# A nanobody against a bacterial DUF924 domain-containing protein

The binder covers a largely helical surface of this bacterial DUF924 domain-containing protein, where exposed nonpolar side chains mingle with polar and acidic ones.

Target sequence: MCRANEILDFWFASRDEPDYGKPRKVWFAKEPEFDEEIRRRFLRDYEKAAAGNLDEWKESPDTCLALILLLDQFPRNIFREDPQAFATDWEALSTAHQAIAQGFDRQLLNVQRWFVYLPFVHSENIEHQRQAVKLFQKLSGDRDSASAIENAIRHRSVIERFGRFPHRNSILGRPSNPEEKEFLKQPGARF

Starting nanobody: QVQLQESGGGLVQAGGSLRLSCVASGRLRHNYVMVWFRQAPGKERKFVAAIVGIQNYVAESVKGRFTISRDNAKNTVHLQMNSLKPEDTAVYYCHSGMWDHAQIYWGKGTQVTVSS

Numbering runs sequentially along each chain rather than by an antibody scheme. All structures and effects here come from computation, not experiment.

Initially, the binder's CDR3 lies along the target helix running through Trp90 to His97. CDR2 meets target Pro83, Gln84, Ala87 and Gly173, CDR1 reaches target Ala87 and Leu172, and the framework covers target Ala50, Ala51 and Asn53. Each mutant is built on the incumbent, the best design so far, and compared with it.

## CDR3 and the Trp90 helix

Q: In predicted binding, is G97M+A102L an improvement or a regression?

A: A regression. Binder Gly97 grazes target Trp90, and binder Ala102 rests on target Leu93 and His97. With both enlarged, the nanobody has no reliable placement. Crowding is plausible, but neither mutation can be singled out.

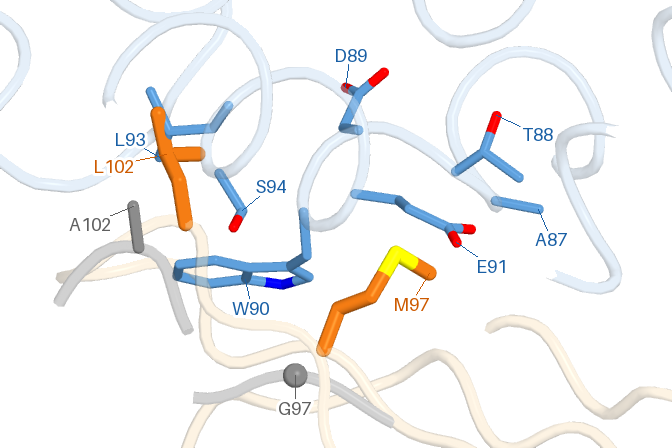
G97M+A102L overlaid on the earlier pose near target Trp90 and Leu93, with old side chains gray, new ones orange and target residues blue. Dashes in these pictures mark polar contacts in a single prediction; the text follows the consensus of the predictions, so the two can differ.

Q: Does modelled binding get worse or better with G97M+W99Y?

A: Worse, most likely. Binder Trp99 lies against target Trp90. Tyrosine keeps an aromatic ring there, yet alongside Met97 no dependable pose emerges.

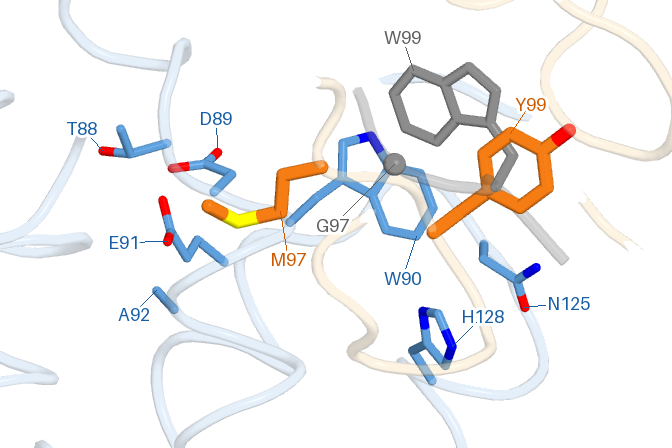
G97M+W99Y overlaid on the earlier pose near target Trp90 and Asn125.

Q: How does V52I+G97M affect predicted recognition?

A: Recognition suffers. Binder Val52 sits on target Pro83 and Ala87, and isoleucine adds just one carbon. The pose is again uncertain, which points suspicion at the recurring Met97.

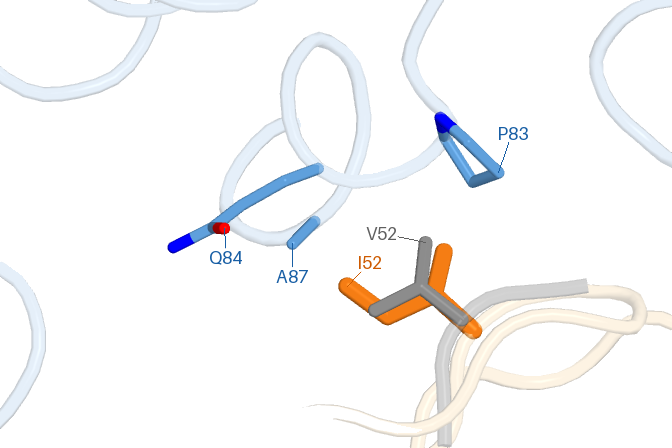
V52I overlaid on the earlier pose near target Pro83, Gln84 and Ala87.

Q: Would ordering G97P+D100Y give me a better binder?

A: No, a worse one is predicted. Binder Asp100 only brushes target Trp90, Asn125 and His128. Tyrosine adds bulk while proline restricts the backbone, and either might explain why the complex becomes unresolved.

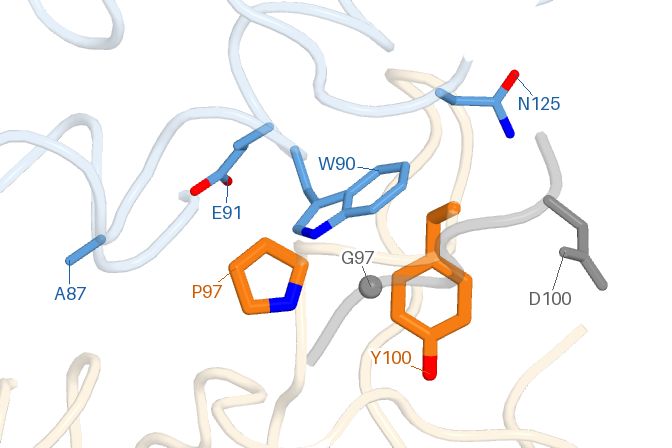
G97P+D100Y overlaid on the earlier pose near target Trp90 and Asn125.

## Around Gln84, Glu91 and Leu172

Q: Is Y57N+I104M a computed improvement or a regression?

A: A regression. Binder Tyr57 leans on target Gln84, and binder Ile104 on target Glu91 and Ser94. Swapping these shaped side chains for a small amide and a flexible chain may loosen the fit, and no convincing pose remains.

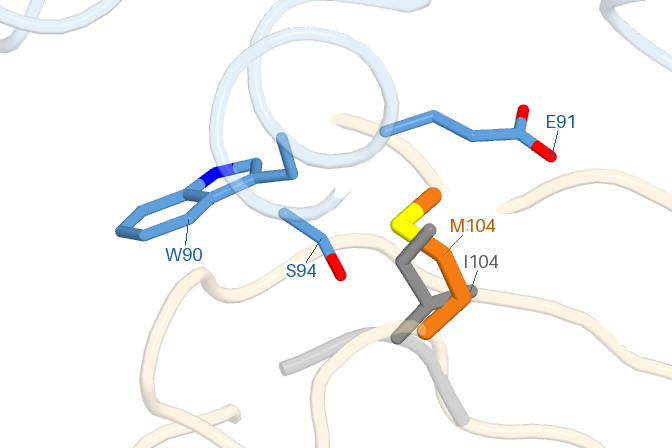
I104M overlaid on the earlier pose near target Trp90, Glu91 and Ser94.

Q: Is binding expected to get worse or better with R29E+Y32K?

A: Worse, most likely. Binder Arg29 has no lasting contact, but binder Tyr32 covers target Leu172. The mutant's placement is uncertain, perhaps because charged lysine makes a poor partner for leucine.

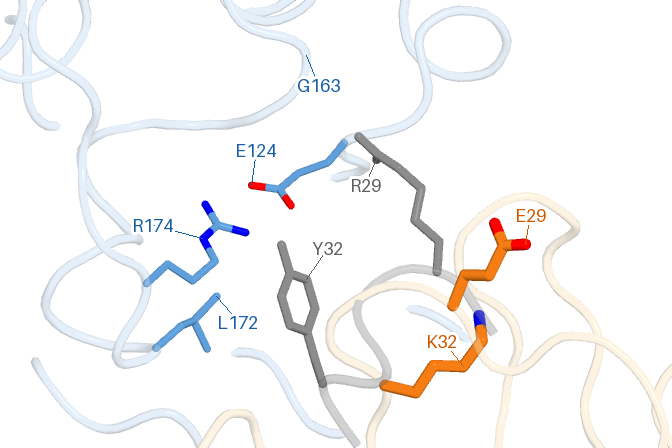
R29E+Y32K near target Glu124, Leu172 and Arg174.

Q: What does V52N+I104R do to modelled recognition?

A: Recognition suffers. Two hydrophobic binder residues, facing target Pro83 and Ala87 and the Trp90 helix, become polar or charged. Arginine could in principle pair with target Glu91, but no reliable pose supports that.

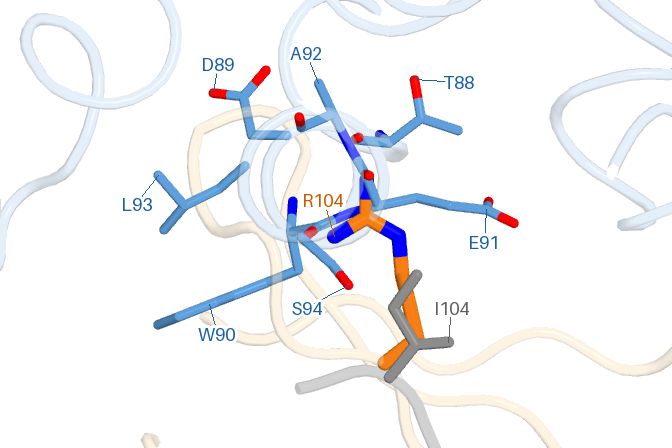
I104R overlaid on the earlier pose near target Trp90, Glu91 and Ser94.

Q: Would Y32K+G97M be a better binder to order?

A: No, it is predicted to be worse. It removes the ring from target Leu172 and adds bulk beside target Trp90. As with each mutation's earlier pairings, the pose is unresolved.

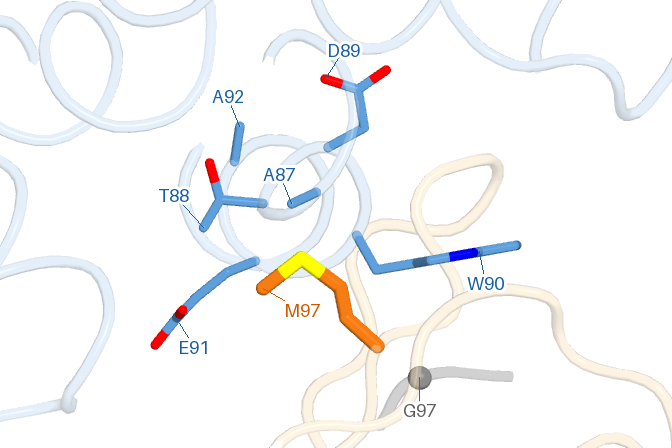
G97M overlaid on the earlier pose near target Ala87, Trp90 and Glu91.

## From Gly173 to His97

Q: In modelled binding, is I54G+I104T an improvement or a regression?

A: A regression. Binder Ile54 loses the side chain that rests on target Gly173, and position 104 becomes smaller and more polar. Reduced nonpolar contact could explain why no trustworthy pose appears.

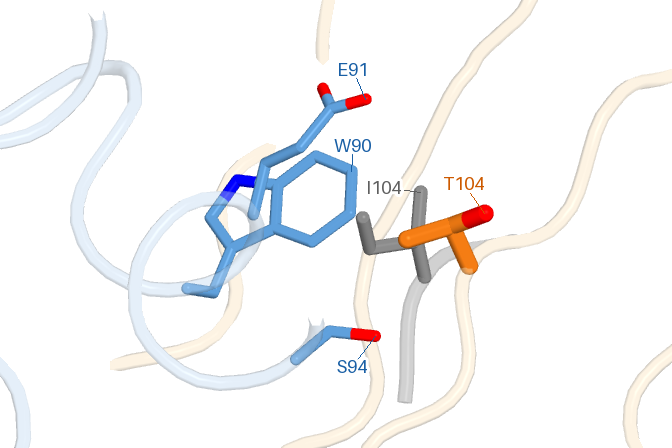
I104T near target Trp90, Glu91 and Ser94.

Q: Does predicted binding get worse or better with Y57V+A102L?

A: Better, most likely, and this mutant becomes the incumbent. Binder Leu102 keeps alanine's contacts with target Leu93 and His97, reaches target His128, and hydrogen-bonds through its backbone to target Ser94. Leucine seems to fill space that alanine leaves empty.

Binder Val57 touches target Pro83 as well as Gln84, and binder Gln55 gains target Leu172. The credit cannot be divided, but the result makes Met97 the likelier culprit in G97M+A102L.

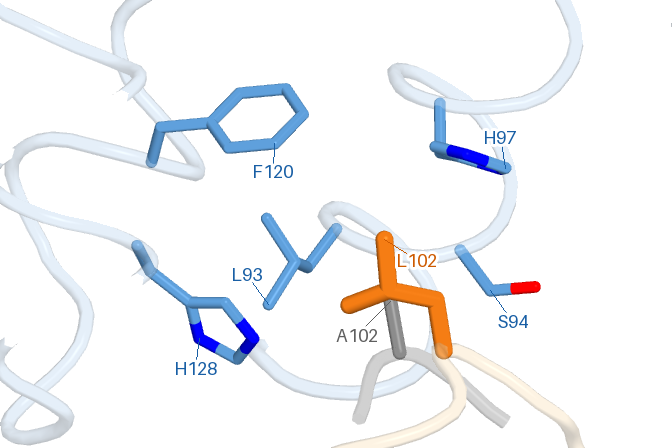
A102L near target Leu93, Ser94, His97 and His128.

Q: How does N31D+S96L affect computed recognition?

A: Recognition suffers badly. Binder position 31 makes no lasting contact either way, and Leu96 loses serine's light touch on target Trp90. The incumbent's contact between binder His95 and target Trp90 also disappears, as does the hydrogen bond from binder Trp99's backbone to target His128. Leucine may be displacing CDR3, though the new charge could contribute.

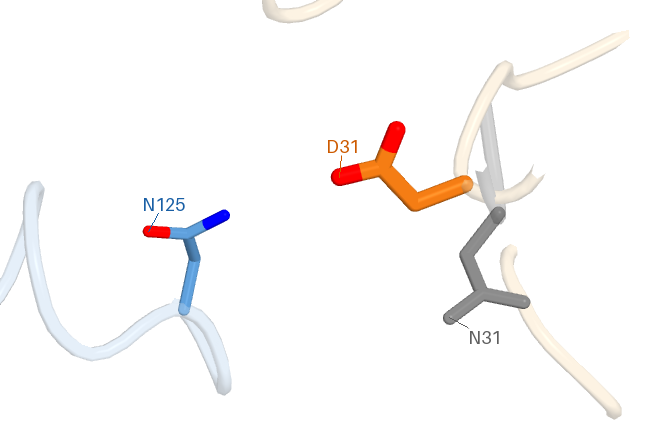
N31D near target Asn125, with the old binder overlaid on the new pose.

Q: Would ordering I54T+S96M give me a better binder?

A: No, the prediction is a worse one. Binder Thr54 keeps the backbone hydrogen bond with target Leu172 and trades packing on target Gly173 for hydrogen bonds to both residues' backbones. However, binder Met96 and His95 lose target Trp90, and binder Trp106 loses target Ala51. Again, a larger residue at 96 accompanies lost CDR3 contacts.

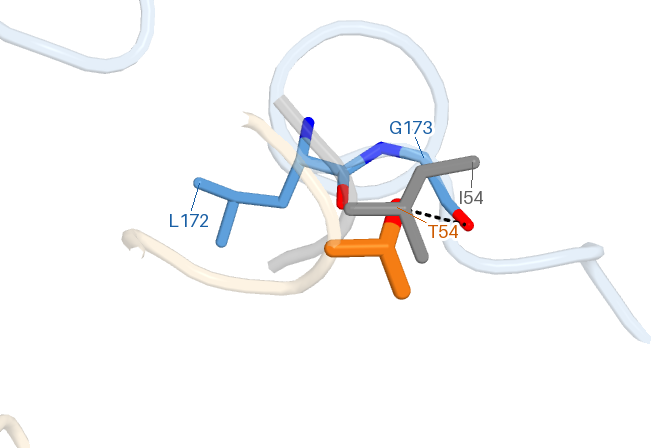
I54T near target Leu172 and Gly173.

## The His128 and Asp82 edges

Q: Is G97L+W99Y a predicted improvement or a regression?

A: A large regression. The incumbent's Trp99 touches target Trp90 and hydrogen-bonds to target His128, but the mutant has no credible pose. Leucine fares like methionine and proline at binder position 97, suggesting that the site needs glycine's tiny size or flexibility.

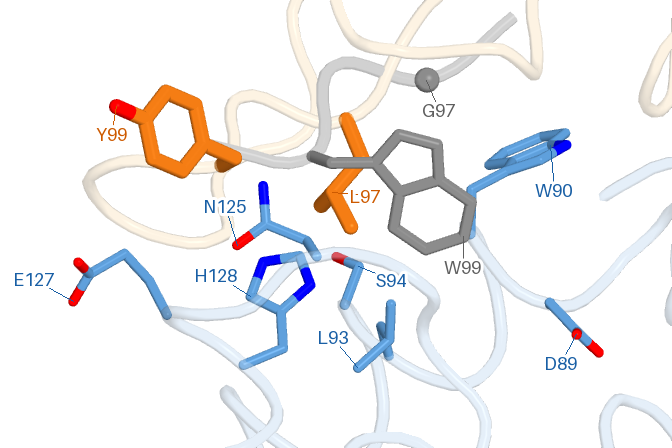
G97L+W99Y near target Trp90, Asn125 and His128.

Q: Is binding expected to get worse or better with N56I+W99Y?

A: Better, most likely, so both mutations join the incumbent. Binder Tyr99 preserves the packing on target Trp90 and the backbone hydrogen bond to target His128, while binder position 56 stays without a stable contact. The contacts do not explain the gain, but tyrosine is evidently tolerated with Gly97 intact.

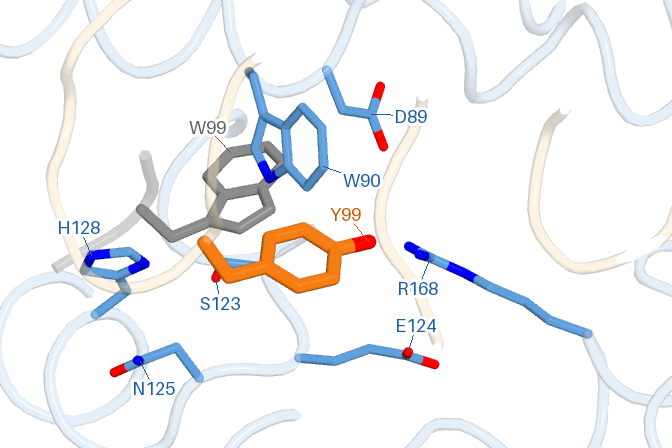
W99Y near target Trp90, Asn125 and His128.

Q: What does V57Y+D100S do to predicted recognition?

A: Recognition suffers sharply. In the incumbent, binder Val57 touches target Gln84, and binder Asp100 hydrogen-bonds to target Asn125. Serine is shorter and uncharged, so it may forfeit that bond, but without a reliable pose the cause is uncertain.

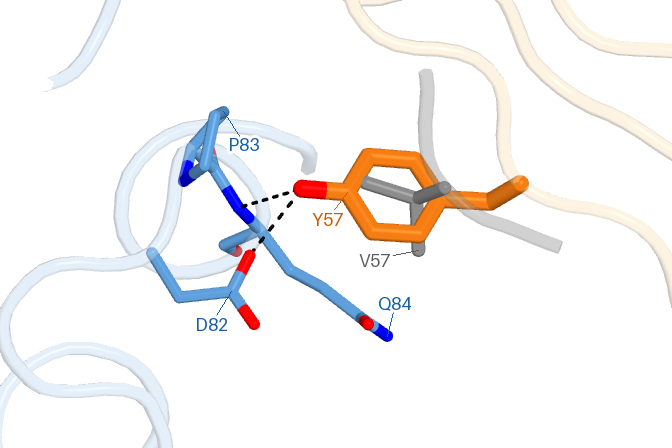
V57Y near target Asp82, Pro83 and Gln84.

Q: Would V52I+V57Y be a better binder to order?

A: Yes, by prediction, and it becomes the incumbent. Binder Ile52 adds target Gln84 to valine's contacts with Pro83 and Ala87. The restored binder Tyr57 lies against target Asp82 and Gln84, hydrogen-bonding to Asp82 and to the Gln84 backbone, which valine's side chain cannot do.

Binder Tyr32 regains target Leu172, while binder Gln55 loses target Leu172 and Gly173. The result casts suspicion on D100S in the previous mutant, although Ile52 may help tyrosine fit.

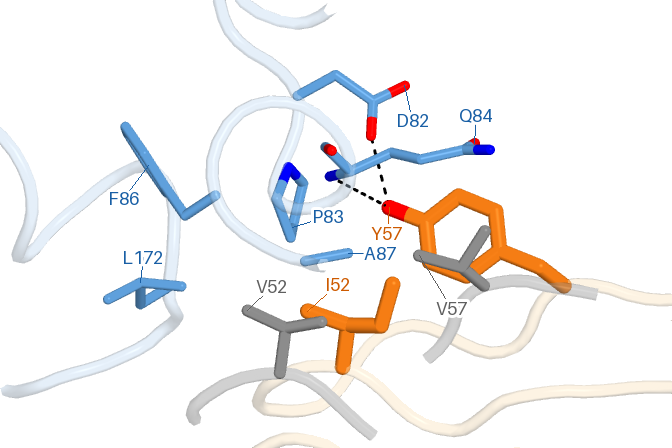
V52I+V57Y near target Asp82, Pro83, Gln84 and Ala87.

## What this target wants

The best design overall is V52I+N56I+W99Y+A102L, with position 57 back at tyrosine. It is predicted to bind far better than the starting nanobody, with a confidently modelled interface.

Final sequence: QVQLQESGGGLVQAGGSLRLSCVASGRLRHNYVMVWFRQAPGKERKFVAAIIGIQIYVAESVKGRFTISRDNAKNTVHLQMNSLKPEDTAVYYCHSGMYDHLQIYWGKGTQVTVSS

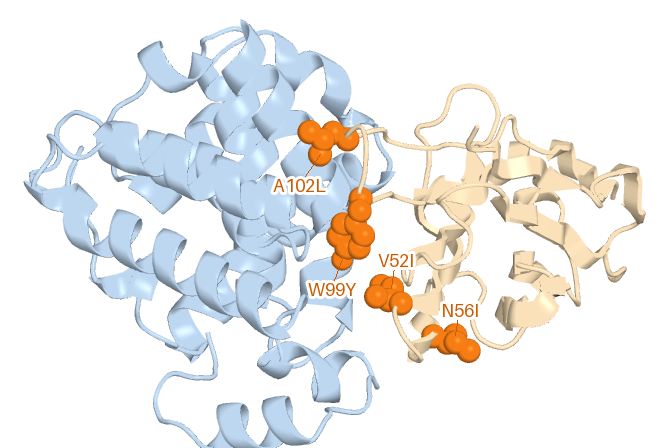
The final complex, with the target pale blue, the binder pale orange and side chains that differ from the start as orange spheres.

Along the target's Trp90 helix, the predictions favor an aromatic at binder position 99, leucine at 102 and isoleucine at 104, with binder His95 hydrogen-bonding to target Glu91. Across target Asp82 to Ala87, they favor a branched hydrophobic residue at 52, paired with tyrosine at 57 for both packing and hydrogen bonds.

The favored design also retains binder Tyr32 on target Leu172 and binder Ile54 on target Gly173. Binder Phe37, Glu44, Arg45 and Trp106 hold the target's Ala50, Ala51 and Asn53 patch, though none is tested.

The predictions argue against replacing binder Gly97 or Asp100, enlarging Ser96, putting lysine at 32, or making 52 or 104 polar. Every mutation comes in a pair, so these preferences remain inferences.